# Designing a minibinder for N-alpha-acetyltransferase 40

The target is N-alpha-acetyltransferase 40 from Bacillota, or possibly one domain of it.

Target sequence: MYLKEVKRIPAKSINQSVKDTRNLKVYLVQDFNPPLLNQIVNFGLNIFGELGMDEWGLVPQIRHGNVFLLKRENKIIGLAILMRDWEDEKKCYLFDYAIAQDLQGRGLGYEFLLIICKELQKQGFEEICLTVDVENKPAIKLYQDKLGFKIVSFSKDEYGKDQDRYIMHLDLDQIEEVLGAAI

Starting binder sequence: MRLERSGYGIYRLRASDRIYVFEPVKSERYGPHVRVKWEDADGNENVIRISPFMSREEATRRMREIMSDDDVDAVYDAAMRVLRENGLTR

Modelled complex:
């Protein structure tokens, strides 16, 4: 089996249409066939362009359990790629994170990453970190305001001129406090 | 099986009951190629890159891994025409 179901995103039918309510699921990618691999690669390339991970990079990530998908029915609508820290097995880095462009702004980015963070905590991770373009206000709001990531440093020109990044960390022990406040 | 060109250098081919979209590309990472895209029944977009330097045998072998065997020859022939019309050949 190629995909392991991690968690279903709860239906939000209390306030909204129900056409997508039961079919939003988070998966860990455990294996692939050529069509599945092609679809994951293409999803990433559509969002990240030339910086998207190709098959040569993605296959090792899948083989090491580093790739999560968000699916609505059988359609991929989100991708996350993580990397375990070499020197501290309790730390990981969120390398790629994306929701399908036409579905952004609907809370899916929060729900997908929340489930991933809970799964990482369950696996014994204590910290997740990432970098984000300082001009990417929606992502910063998601990470900082909704999930409790903290900016711990700044990297000028990380990927070239005018590509400044915040480096952000989340202590995974804090994830329960965020959820408690939201309930 | 008619390959049709749109106003932005995009080509379309209806084969079987699905539409293949062809985009000629010259990229630094992959060199000259045509990007062939289609949606499967679940709405996932699939893509394959076909280079003017691939043999027919190599290209069609890769295509059979991800698309219908019925479409492979038509899509390959269309891809080669797109490359020629856009000067992306050897």
């Amino acid at each position: 089996m190629y995909l392991k179901e991690v968690k279903r995103i709860p239906a939000k039918s209390i306030n909204q249409s129900v056409k997508d309510t039961r079919n939003l699921k988070v998966y860990l990618v455990q294996d692939f066939n050529p069509p599945l691999l092609n679809q994951i690669v293409n999803f990433g390339l559509n969002i990240f362009g030339e910086l998207g991970m190709d098959e040569w990079g993605l296959v090792p990530q899948i083989r090491h359990g580093n790739v999560f998908l968000l699916k609505r029915e059988n359609k991929i609508i989100g991708l996350a790629i993580l990397m375990r820290d070499w020197e501290d097995e309790k730390k990981c880095y969120l390398f790629d994170y994306a929701i399908a462009q036409d579905l952004q702004g609907r809370g899916l980015g929060y729900e997908f990453l929340l489930i991933i963070c809970k799964e990482l905590q369950k696996q014994g991770f204590e910290e997740i970190c990432l970098t984000v373009d300082v001009e990417n206000k929606p992502a910063i709001k998601l990470y900082q305001d909704k999930l409790g990531f903290k900016i711990v440093s700044f990297s000028k020109d990380e990927y070239g001129k005018d590509q400044d990044r915040y480096i952000m960390h989340l202590d995974l022990d804090q994830i329960e406090e965020v959820l408690g406040a939201a309930i | 099986m008619r390959l049709e060109r749109s106003g932005y250098g995009i080509y379309r081919l209806r084969a079987s009951d699905r539409i293949y979209v062809f985009e000629p590309v010259k990229s630094e990472r992959y060199g000259p190629h045509v990007r062939v895209k289609w949606e499967d029944a679940d709405g996932n977009e699939n893509v394959i890159r076909i280079s003017p330097f691939m043999s027919r045998e190599e290209a069609t072998r890769r295509m059979r891994e991800i698309m219908s065997d019925d479409d492979v020859d038509a899509v390959y022939d269309a891809a080669m025409r797109v490359l020629r019309e856009n000067g992306l050949t050897r």

All structures and binding effects described here are computer predictions, not laboratory measurements.

## The binder's loops

Problem 1. Binder D42 sits in a loop and rests against target N74. What does the mutation D42Q do?

Solution. The predicted effect is negative, and the mutant has no reliable modelled placement on the target. Glutamine is longer than aspartate and uncharged, so the loop may depend on aspartate's compact shape, its charge, or both. The starting sequence remains the working design.

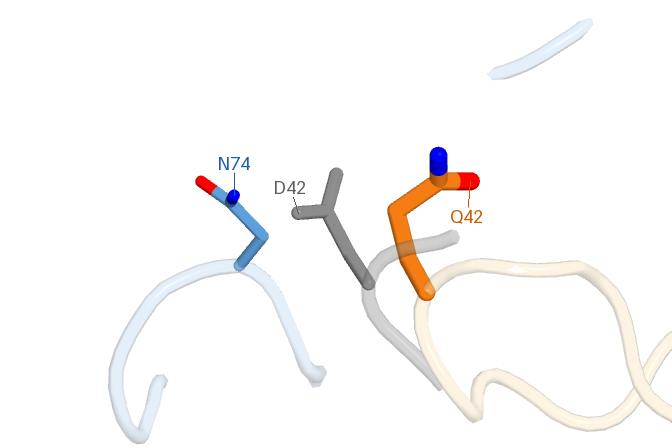
Binder mutation D42Q beside target N74, with the old side chain in gray, the new one in orange and target residues in blue. The close-ups each come from a single predicted structure, whose polar contacts are dashed; the text follows the consensus of the predictions, so the two can differ.

Problem 2. In another binder loop, R29 forms a salt bridge with target D54, lies against it, and hydrogen-bonds to the backbone of target E50 and G52. How does R29Y fare?

Solution. This step also has a negative predicted effect and is discarded. How the mutant would sit on the target is uncertain. Tyrosine cannot supply arginine's positive charge or its several hydrogen-bond donors, which probably suit this acidic patch.

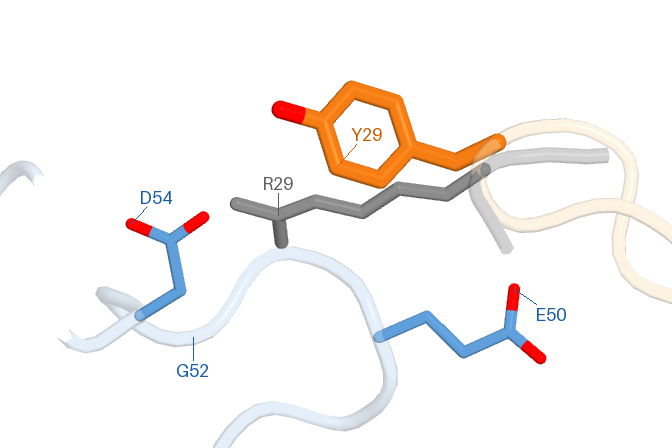
Binder mutation R29Y, with target E50, G52 and D54.

## The first helix and the central strands

Problem 3. I66, in the binder's first helix, packs against target P34, P35 and N38. What follows from I66L?

Solution. The predicted effect is positive, and I66L enters the working design. Leucine touches the same three residues, so the contacts alone do not explain the gain. It branches farther from the backbone than isoleucine and generally favors helices, which may help it settle against the proline rings.

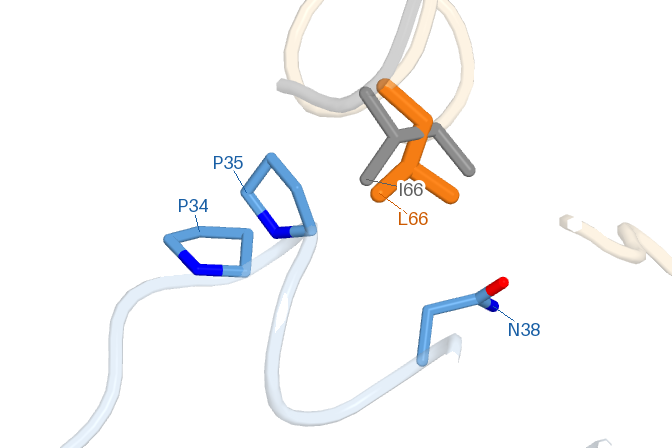
Binder mutation I66L, with target P34, P35 and N38.

Problem 4. Binder G43, in the fifth strand, only grazes target K75. What happens with G43E?

Solution. A large negative effect is predicted, with no dependable arrangement of the complex, and glycine stays. Although a nearby lysine might seem to invite an acid, there may be no room for a side chain. The binder may also need a backbone shape that glycine adopts more easily than other residues.

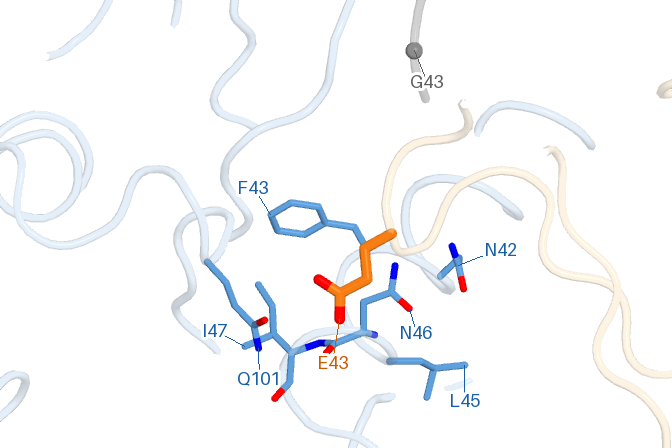
Binder mutation G43E laid onto the earlier design's pose, with target N42, F43, L45, N46, I47 and Q101.

Problem 5. D40, in the binder's fourth strand, hydrogen-bonds to target Q39. What is the result of D40E, which lengthens the acid by one carbon?

Solution. The mutation is dropped because its predicted effect is negative. E40 merely brushes target Q39, and binder N46 loses its own hydrogen bond to that residue. Elsewhere, binder R29 stops packing on target D54, while binder Y30 gains a contact with target E50. The extra length probably puts the carboxylate out of position and shifts the surrounding interface.

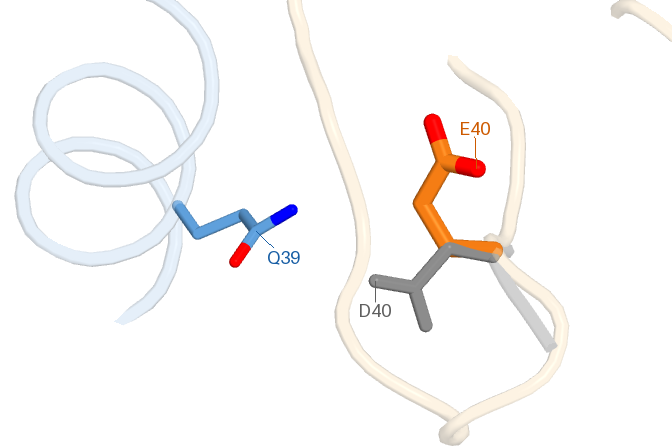
Binder mutation D40E, with target Q39.

## The binder's tail and first helix

Problem 6. Binder L88 lies in a loop near the C-terminus and has no lasting contact with the target. What does L88Y change?

Solution. The predicted effect is essentially neutral, and the working design keeps leucine. Tyrosine makes no consistent contact either, presumably because the position lies away from the interface.

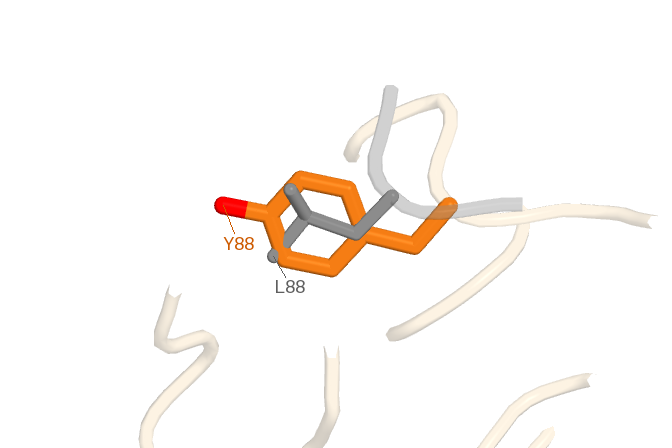
Binder mutation L88Y, with no target residue close enough to be drawn.

Problem 7. E65, in the binder's first helix, lies against target P34. How does E65F affect the design?

Solution. Its predicted effect is strongly negative, so E65 is retained. The mutant cannot be placed on the target with confidence. Aromatic rings often stack well on proline, but this spot may be better suited to a slender, flexible side chain with a polar tip.

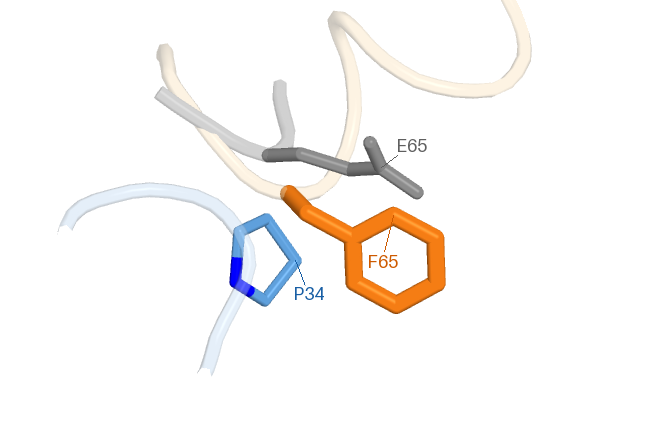
Binder mutation E65F, with target P34.

## The fifth strand and the loop before it

Problem 8. Binder E45, in the fifth strand, hydrogen-bonds to target N42 and N46 through its side chain, and to target N42 through its backbone. What comes of E45Q?

Solution. Here the predicted effect is negative, and the working design is unchanged. Q45 makes only faint contact with target Q39, N42 and N46. Glutamine has the same reach but replaces a charged oxygen with a hydrogen-bond donor. The two target amides therefore seem to prefer a carboxylate, which can accept bonds from both.

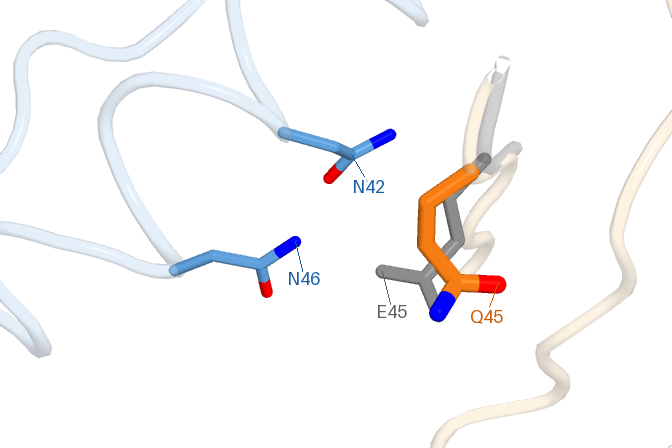
Binder mutation E45Q, with target N42 and N46.

Problem 9. The binder loop still presents D42 to target N74. What does the small, neutral side chain introduced by D42T do?

Solution. This step is rejected, as the predicted effect is negative. Threonine still packs against target N74, but the hydrogen bond between binder N46 and target Q39 disappears. Touching N74 is evidently not enough. Glutamine and threonine both lack aspartate's carboxylate, which may help hold the loop and the following strand in shape.

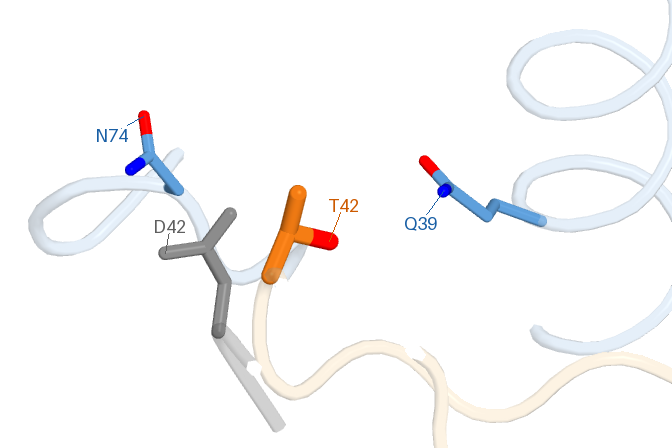
Binder mutation D42T, with target Q39 and N74.

Problem 10. Binder E45 bridges target N42 and N46. E45D keeps the charge on a shorter side chain. How does it compare?

Solution. The predicted effect is negative, and no convincing bound pose emerges. Aspartate probably falls short of the two asparagines. Taken with E45Q, this suggests that the position needs both charge and length, and glutamate stays.

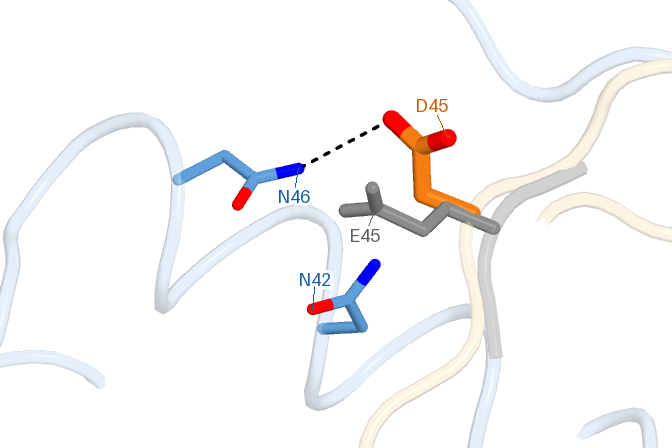
Binder mutation E45D, with target N42 and N46.

Problem 11. D42Q comes up again, now on the working design containing I66L. With the original loop aspartate resting on target N74, what does the mutation do in this background?

Solution. This time the predicted effect is negative by a wide margin, and the binder's placement is again unreliable. The preference for aspartate holds in both backgrounds, plausibly because the loop needs its carboxylate. D42 is kept.

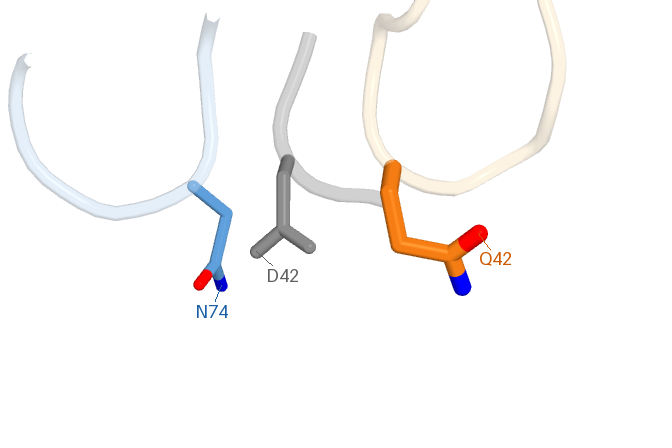
Binder mutation D42Q in the I66L background, with target N74.

Problem 12. V47, in the binder's fifth strand, packs on target N42 and makes a backbone hydrogen bond to target N38. What is the outcome of V47F?

Solution. A positive effect is predicted, and the working design now carries I66L and V47F. Phenylalanine preserves the backbone bond and spreads across target N38, V41, N42 and L45. Its ring reaches nonpolar surface on the target helix that valine leaves uncovered. That burial likely outweighs two losses: binder R29's hydrogen bond to the backbone of target G52, and binder L66's contact with target P35.

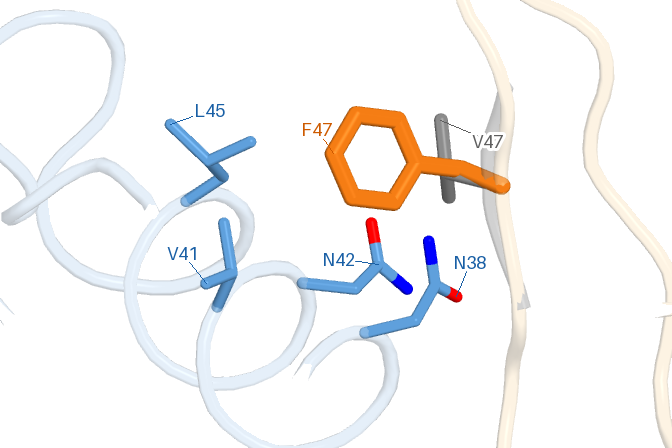
Binder mutation V47F, with target N38, V41, N42 and L45.

Problem 13. Binder N46, in the same strand, hydrogen-bonds to target Q39 and packs against it. How does the design respond to N46S?

Solution. The predicted effect is strongly positive, and N46S joins I66L and V47F in the working design. Serine keeps the hydrogen bond to target Q39 without the packing. The contacts do not account for so large a gain, though a smaller polar group may let the strand lie more comfortably against the target helix.

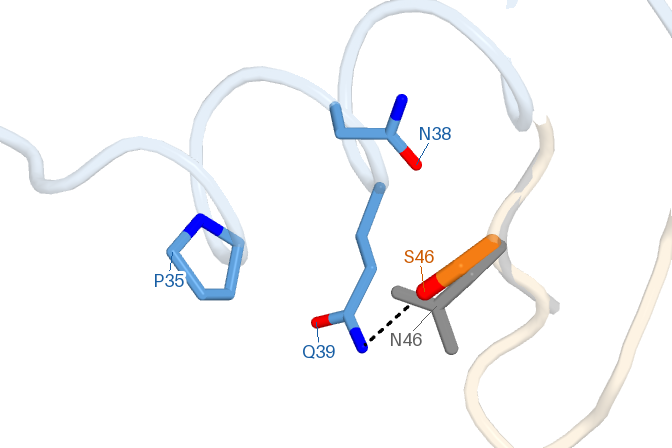
Binder mutation N46S, with target P35, N38 and Q39.

## Where helix and strand meet the target

Problem 14. In the binder's first helix, E65 still lies against target P34. What happens with E65W?

Solution. The mutation has a large negative predicted effect and is not kept. Tryptophan does pack on target P34, but hydrogen bonds are lost from binder K37 to target N46, binder E45 to target N42, and binder S46 to target Q39. A bulky ring may nudge the binder out of alignment, which would also fit the result for E65F. Losing the charge could contribute in both cases.

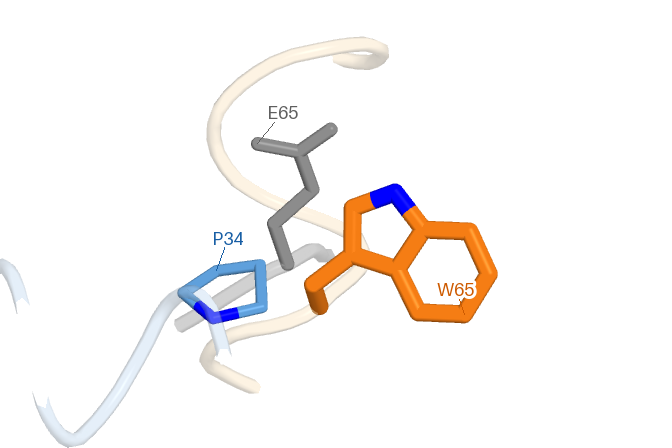
Binder mutation E65W, with target P34.

Problem 15. Binder E45 bonds to target N42 and N46 from the fifth strand. What does E45T, which introduces a residue common in strands, do?

Solution. The predicted effect is sharply negative, and E45 remains. Only the backbone hydrogen bond to target N42 survives. Threonine has neither glutamate's reach nor its charge, the two properties that E45D and E45Q suggest are needed.

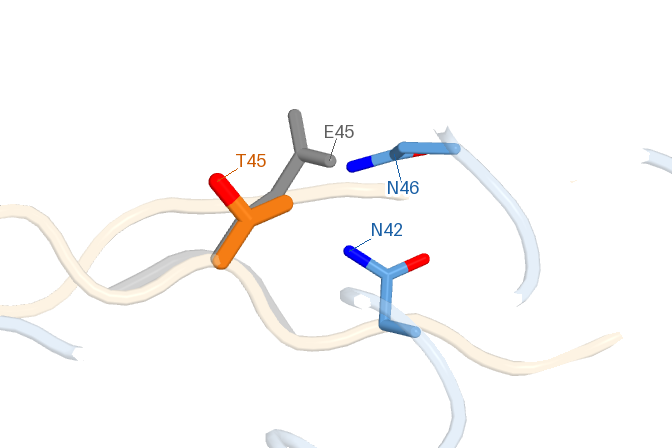
Binder mutation E45T, with target N42 and N46.

## What this target wants from a binder

The best design carries I66L, V47F and N46S. It is predicted to bind far better than the starting design, and its interface is modelled with confidence.

Final binder sequence: MRLERSGYGIYRLRASDRIYVFEPVKSERYGPHVRVKWEDADGNESFIRISPFMSREEATRRMRELMSDDDVDAVYDAAMRVLRENGLTR

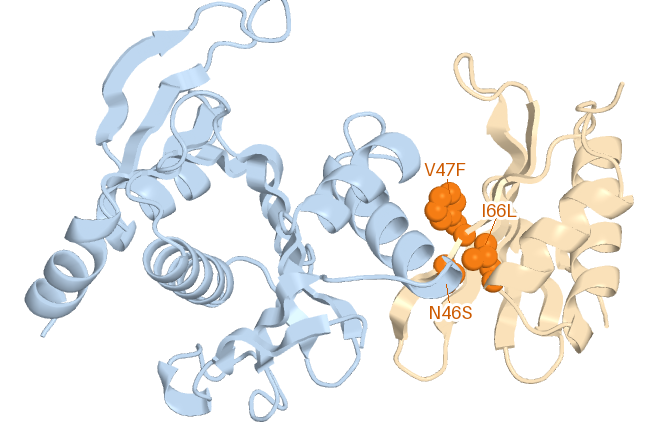
The whole final complex, with the target in pale blue, the binder in pale orange and the side chains that differ from the start as orange spheres.

The predictions favor a binder strand laid against the target helix that runs through N38 to N46. On that strand, binder position 47 benefits from an aromatic ring covering target V41 and L45, position 46 from a small hydroxyl bonding to target Q39, and position 45 from glutamate spanning target N42 and N46. Binder D40 adds a short acid at target Q39. Binder K37 bonds to target N46, and binder N44 packs on target Q39 and K75 and bonds to the backbone of target N74 and I76, although neither binder position was varied.

Around this core, the predictions favor binder L66 against target P34 and N38, E65 beside target P34, D42 against target N74, and R29 paired with target D54. They disfavor aromatic rings at binder positions 29 and 65, glutamate in place of G43, a longer acid at 40, neutral replacements at 42, and shorter or uncharged side chains at 45. Added bulk is favored where it covers nonpolar target surface while leaving the central hydrogen bonds intact.